# Fitting a nanobody to a surface of mixed chemistry

A surface that mixes nonpolar side chains with charged ones poses a double problem: a binder has to cover the greasy parts without burying a charge that has no partner. Here the surface was a largely helical site on a response regulator transcription factor from Streptomyces cyaneofuscatus, and the binder was a 119-residue nanobody. All structures and effects were determined by computation, not by experiment.

Target sequence: MTNGSPVEGQGDREIPDLNLLTKREKEVLSLLPGAKADRLLARQLGISERTLRAHITSIKRKLGYRSRIEVTIAADRHQRGSSHPA

Starting nanobody: QVKLQESGGGLVQPGESLTLSCAVSVRLYGFFQMGWYRQAPGKQREMVASIMGFDVLDYLDSVKGRFTVSRDNTKNTVKLQMNSLKPEDTAIYYCNAKRLEGDEVYDYWGQGTQVTVSS

Predicted starting complex, target first:
Amino acid sequence: MTNGSPVEGQGDREIPDLNLLTKREKEVLSLLPGAKADRLLARQLGISERTLRAHITSIKRKLGYRSRIEVTIAADRHQRGSSHPA
Amino acid sequence: QVKLQESGGGLVQPGESLTLSCAVSVRLYGFFQMGWYRQAPGKQREMVASIMGFDVLDYLDSVKGRFTVSRDNTKNTVKLQMNSLKPEDTAIYYCNAKRLEGDEVYDYWGQGTQVTVSS
């Protein structure tokens, strides 16, 4: 629970530069928190697993995250709050 | 148990507007996609409008510019604003929400609400 800090998160608060992402990358980001397996995500999006992993790599690079886990946590927090709650 | 309940359907004349609302019995953040489908007599159900996370919106071509989908996470509702209605928009409109559980995608559907645009 946070009180509206101005300090940028290291992947644990909000996603600062969503404008950098393509529509497809945003769709991938939407699914990451709920998914257990890349096969399920790729099937839902109608793409190959290789293409899915390329999108995840691009998301990591564009948003400055070092790991898929960091990206997933950031996406989950954004979806649960839609906006910074405090 | 997840329940979806539509409201706001009715009979209108061409050019009029309706707002459909979908009340969801659980918080919305667990669903990766929410939206509206419709089914006219003798036709297959078709996607009308959907919203995913990060403001990703998708619309059936024939409703673009006339319909707007939105959600309100604090009220657990999904809405469809339908402007400039045409007789071709006559259908049963269904709220839909999709969630990942385990290795499966689960679709949840409302019972539907009738929209009739007189000809």

Numbering runs sequentially along each chain and follows no antibody scheme. At the start, binder F54 in CDR2 lay among target I15, L18, K26, L29, S30, A75 and H78, with CDR1 and CDR3 making smaller contacts. Each step mutated the parent sequence, meaning the best design up to that point, and was compared with it. All mutations were in the binder.

## Step 1: Y29->S + F32->K + L100->W + E104->T

In CDR1, Y29 rested against target R80, and F32 against L31 and Q44. In CDR3, L100 covered target G34, A35 and L40, while E104 grazed L40. With the parent sequence as the baseline, these mutations sharply lowered predicted affinity. No reliable binding pose emerged. Losing two aromatic contacts may have mattered, but the four changes could not be separated.

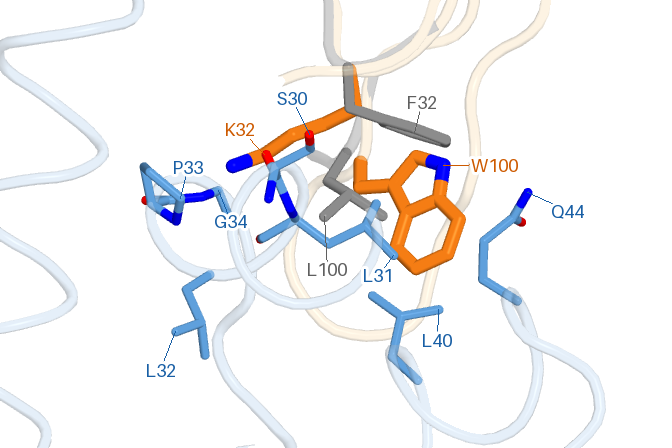
L100->W and F32->K overlaid on the parent's pose near target L31, G34, L40 and Q44, with old side chains gray, new ones orange and target residues blue. Here and below, any dashes link polar atoms that lie close in one sampled model; some don't hold up in repeat predictions, and the text doesn't count them.

## Step 2: G53->N

G53 in CDR2 hydrogen-bonded through its backbone to target S30. Introducing G53->N left predicted binding about the same. Asparagine kept that bond, which needs no side chain, and reached target Q79, while binder L100 gained contact with target L31. These additions apparently counted for little, and the parent was retained.

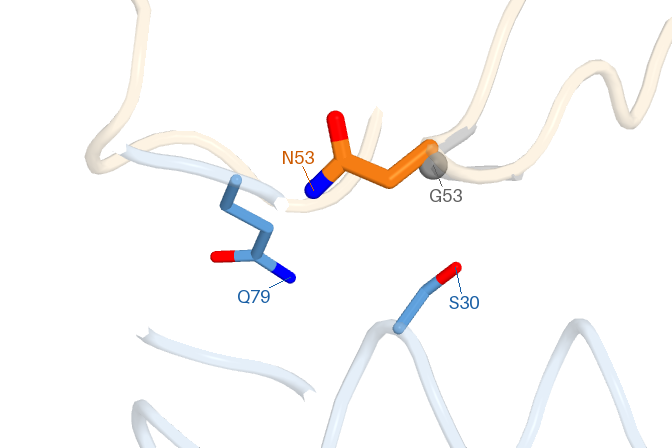
G53->N beside target S30 and Q79.

## Step 3: F32->Y + F54->Y + V56->D + L57->F

F32 touched target L31 and Q44, and F54 filled its largely nonpolar pocket. Further along CDR2, V56 lay against target K23, K26 and E27, and L57 brushed K23. With these mutations in place, the binder was predicted to fall far short of the parent. Its position on the target became uncertain. A buried hydroxyl at 54 or a carboxylate near target E27 could have been costly, though neither was tested alone.

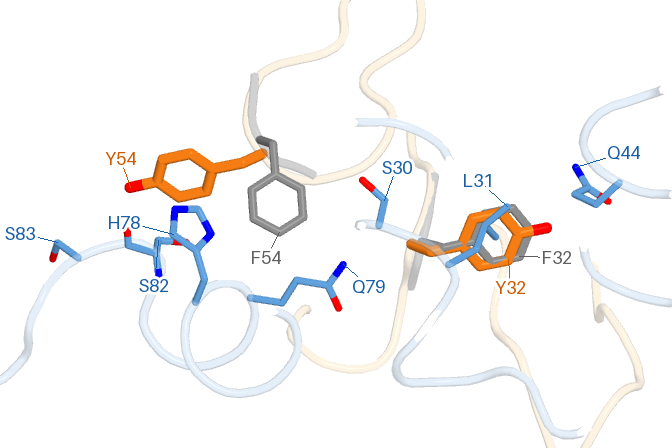
F54->Y and F32->Y overlaid on the parent's pose near target S30, L31, Q44 and H78.

## Step 4: F32->L + K98->E + L100->Y + E104->L

F32 and L100 covered the target patch spanning L31, G34, A35, L40 and Q44. The CDR3 residues K98 and E104 only skimmed target Q44 and L40, respectively. Under these mutations, computed affinity moved steeply downward. With no dependable pose, the effect of reshaping the nonpolar contacts could not be told from that of changing two charges.

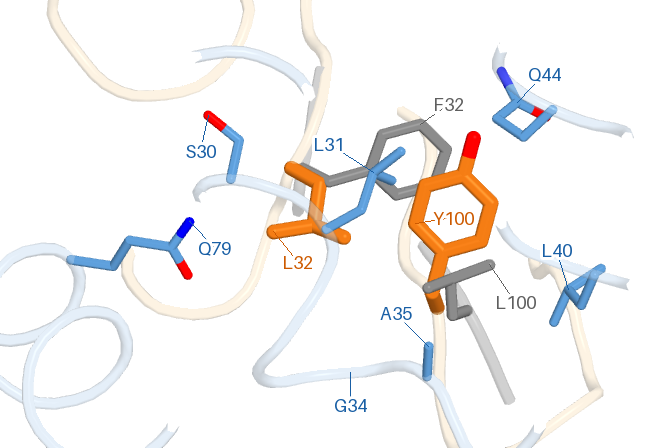
L100->Y and F32->L overlaid on the parent's pose near target L31, G34, A35, L40 and Q44.

## Step 5: Y29->N + L57->D + D58->N + L100->V

Y29 leaned on target R80, L57 grazed K23, and L100 met G34, A35 and L40. D58 in CDR2 formed a salt bridge with target K23. Per the model, this combination probably weakened binding greatly. The binder could not be placed with confidence. Neutral asparagine cannot form a salt bridge and valine has less reach than leucine, so there was more than one plausible cause.

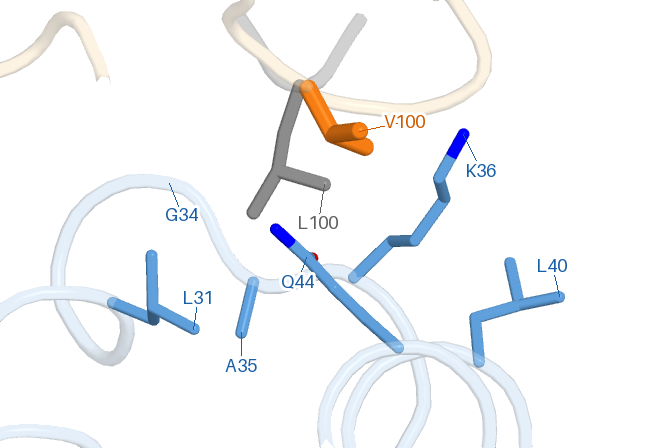
L100->V near target G34, A35 and L40.

## Step 6: M52->K

M52 in CDR2 lay across target E27 and L31. Relative to the parent, M52->K lowered predicted affinity by a wide margin. No trustworthy pose remained. Although lysine might have paired with E27, the result suggested that the surface beside L31 preferred an uncharged, nonpolar chain.

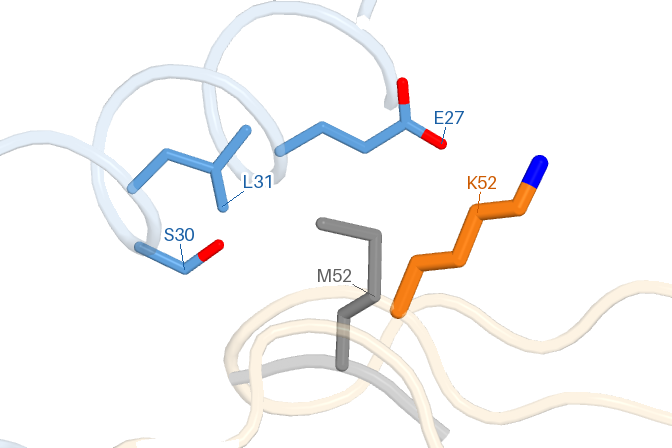
M52->K beside target E27, S30 and L31.

## Step 7: G53->K

The parent's G53 offered only its backbone hydrogen bond to target S30. Introducing G53->K greatly reduced predicted binding. The arrangement of the complex was left unresolved. Since asparagine had been tolerated, lysine's length or charge was a likelier problem than the mere presence of a side chain.

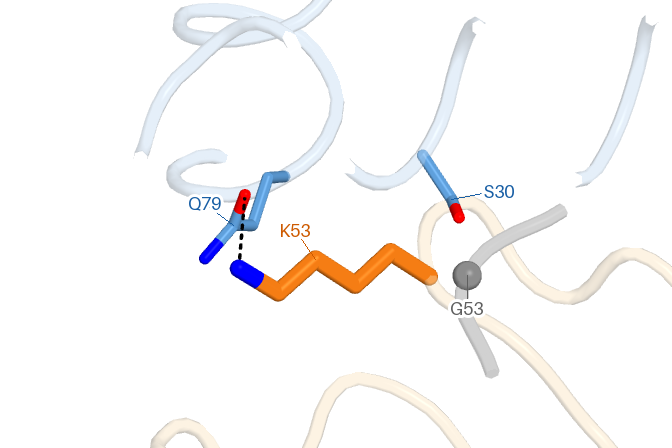
G53->K near target S30 and Q79.

## Step 8: F54->W

F54 sat in the pocket lined by target I15, L18, L29, A75 and H78. With F54->W in place, the binder was expected to underperform the parent badly. It had no well-defined pose. The larger indole ring, with its polar NH, probably suited the pocket less well than a plain phenyl ring.

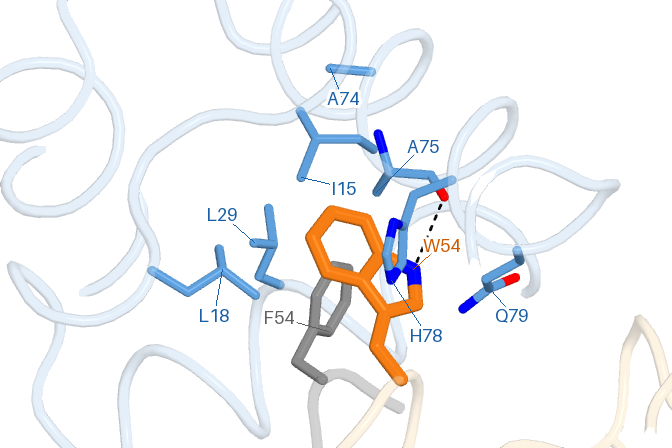
F54->W among target I15, L18, L29, A75 and H78.

## Step 9: L28->E

L28 in CDR1 had no lasting contact with the target. Under L28->E, predicted affinity moved upward, and the variant became the parent sequence. The glutamate formed a salt bridge with target R80, and binder F31 gained contacts with target P33, D76 and Q79. Meanwhile, binder F32 left target L31 and Q44, and binder L100 left G34. The new charge pair probably anchored CDR1 in a position that repaid those losses.

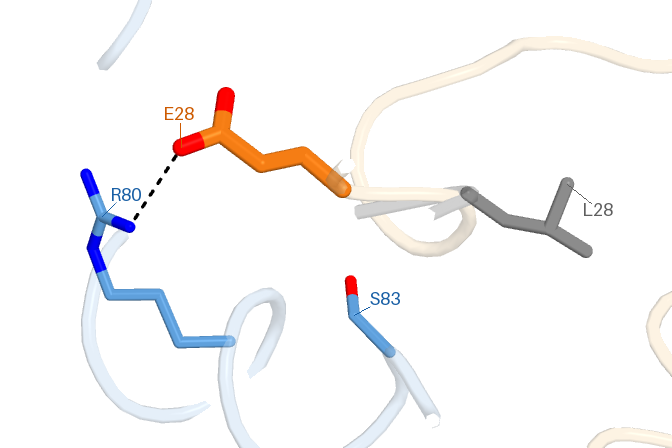
L28->E near target R80 and S83.

## Step 10: F31->Y + L100->E + D103->E + V105->H

F31 now nestled against target P33, D76, Q79 and R80. In CDR3, L100 touched target A35 and L41, D103 lay against L40 and formed a salt bridge with K36, and V105 met Q44. Per the model, these mutations probably cut affinity severely. No convincing pose was found. Placing a carboxylate at 100 against nonpolar residues was one possible cause among several.

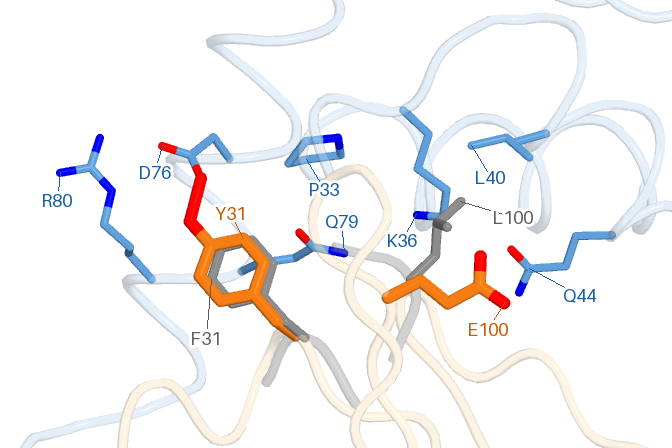
F31->Y and L100->E near target P33, K36, L40, D76 and R80.

## Step 11: G30->K + F31->W + G53->A + L57->F

G30 in CDR1 and L57 made backbone hydrogen bonds to target S83 and K23, respectively. F31 occupied its site by target P33, and G53 now only brushed S30 and Q79. Measured against the parent in the model, this set lowered predicted affinity drastically. The pose was too uncertain to interpret. Every mutation added bulk, so crowding was conceivable but could not be traced to one position.

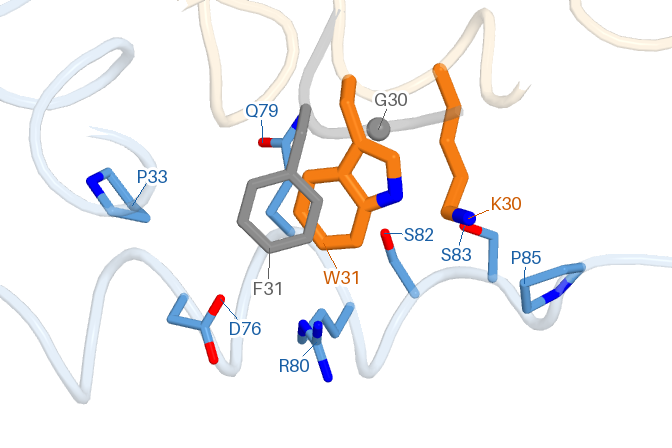
F31->W and G30->K near target P33, D76, Q79, R80 and S83.

## Step 12: D103->E

D103 contacted target K36 and L40 and paired its charge with the lysine. Introducing D103->E lowered predicted binding, though less severely than the previous step had. Glutamate kept the L40 contact but lost K36, salt bridge included. The charge was unchanged, so the extra methylene probably put the carboxylate in the wrong place.

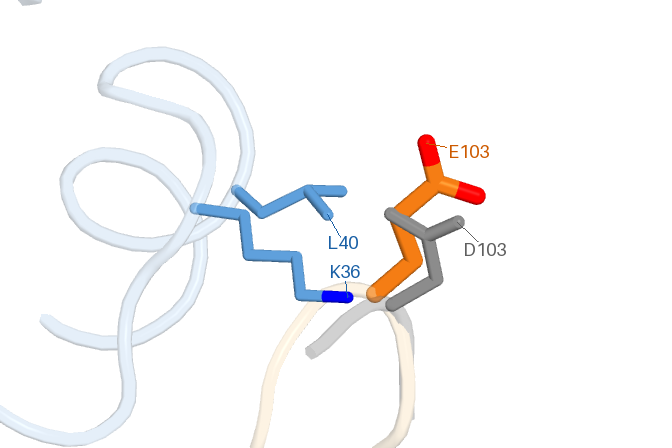
D103->E beside target K36 and L40.

## Step 13: G30->A + F31->L + G53->Y + F54->Y

G30 bonded to target S83, F31 lay against P33, D76, Q79 and R80, G53 skimmed S30 and Q79, and F54 filled its pocket. With these mutations in place, the binder was predicted to trail the parent by far. No credible pose resulted. Altering both phenylalanines and the glycine before each may have disturbed CDR1 and CDR2 at once.

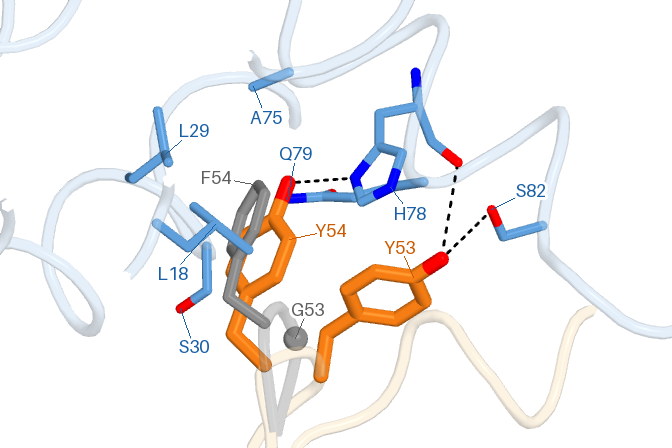
F54->Y and G53->Y near target L18, L29, S30, H78 and Q79.

## Step 14: G53->A

G53 made only glancing contact with target S30 and Q79. Under G53->A alone, computed affinity dropped sharply. The binder again lacked a reliable pose. The contacts did not explain why one methyl group cost so much when the larger asparagine had been accepted in the earlier parent.

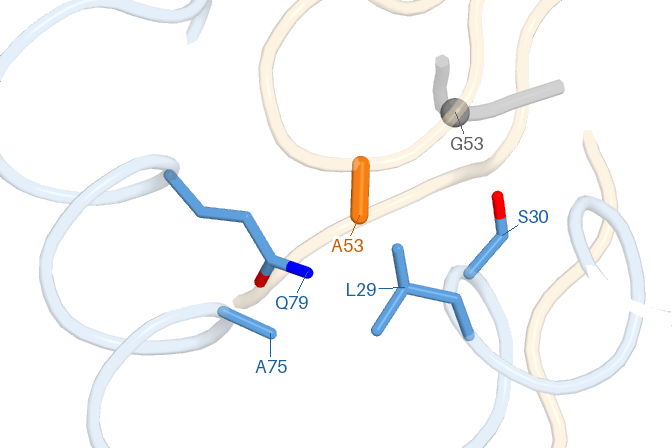
G53->A near target L29, S30, A75 and Q79.

## Step 15: Y29->F + G53->A + L57->I + G102->N

Y29 grazed target S82 and S83, and G53 grazed S30 and Q79. The backbone of L57 bonded to target K23, and that of G102 in CDR3 to the backbone of G34. Per the model, this combination probably boosted affinity greatly, and it became the parent sequence.

F29 made no persistent contact, A53 settled against target Q79, and I57 and N102 kept their backbone bonds. Binder L100 exchanged target L41 for G34, while binder D103 gained a backbone bond to G34 and contact with A35. A better-seated CDR3 may explain the gain, but no single mutation could be credited. G53->A had been very costly alone, so its effect evidently depended on the accompanying changes.

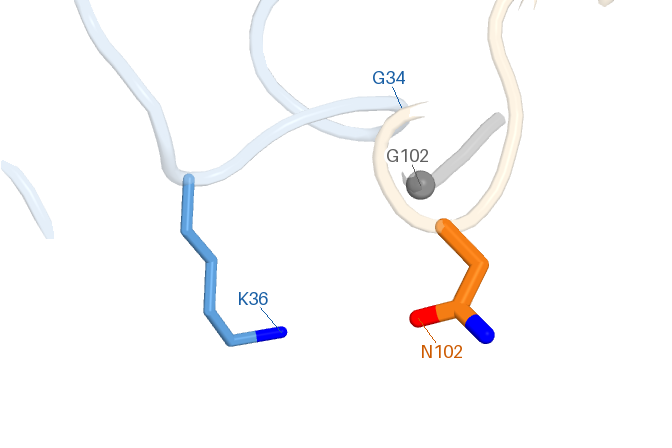
G102->N near target G34 and K36.

## Step 16: F54->W + D55->E + D58->E + E101->D

F54 filled its pocket and also touched target Q79, while its neighbor D55 had no stable contact. D58 paired with target K23 but lay near the like charge of E27, and E101 in CDR3 brushed G34. With the parent as the baseline, these mutations lowered predicted affinity steeply.

W54 hydrogen-bonded to target Q79 but lost I15. E58 kept the salt bridge and was no longer close to E27, while E55 and D101 behaved like their predecessors. Tryptophan was the leading suspect, given step 8, although it was not isolated here.

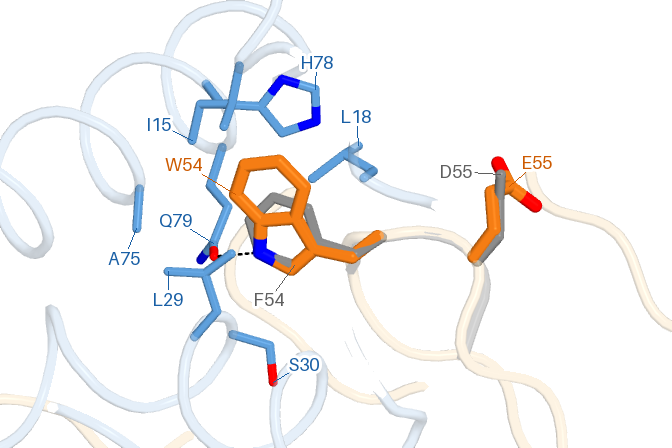
F54->W and D55->E with target I15, L18, L29, H78 and Q79.

## The resulting design

The best design came from step 15 and carried L28->E + Y29->F + G53->A + L57->I + G102->N. Its interface was modelled with confidence, and it was predicted to bind far better than the start.

Final sequence: QVKLQESGGGLVQPGESLTLSCAVSVREFGFFQMGWYRQAPGKQREMVASIMAFDVIDYLDSVKGRFTVSRDNTKNTVKLQMNSLKPEDTAIYYCNAKRLENDEVYDYWGQGTQVTVSS

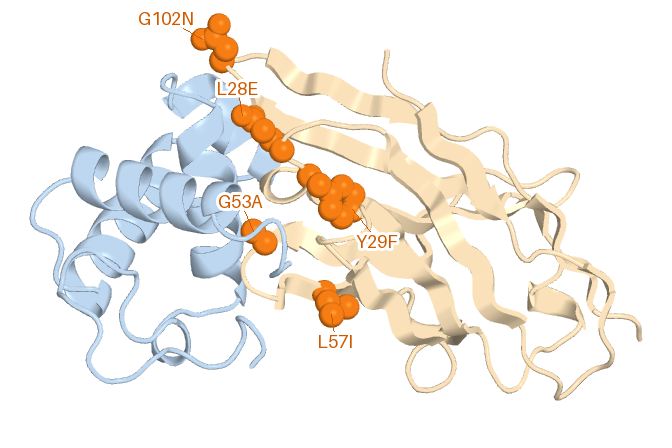
The whole final complex, with the target pale blue, the binder pale orange and side chains that differ from the start shown as orange spheres.

## What the predictions favored for this target

The predictions favored phenylalanine at binder position 54, in the pocket formed by target I15, L18, L29, A75 and H78. Nonpolar side chains carried the surrounding contacts: binder F31 by target P33, M52 on L31, V56 along K23, K26 and E27, and L100 over G34, A35 and L40. Of these supporting residues, only M52 was tested alone.

Acidic residues suited the target's basic side chains, with binder E28 pairing with R80 and D58 with K23. At 103, aspartate was preferred to glutamate. In the final design, binder N102 and D103 held the target's G34–A37 loop through hydrogen bonds to its backbone.

The predictions argued against lysine at 52 or 53, tryptophan at 54 and, less directly, tyrosine at 54. They supported alanine at 53 only together with the other mutations of step 15, so it should not be transferred on its own.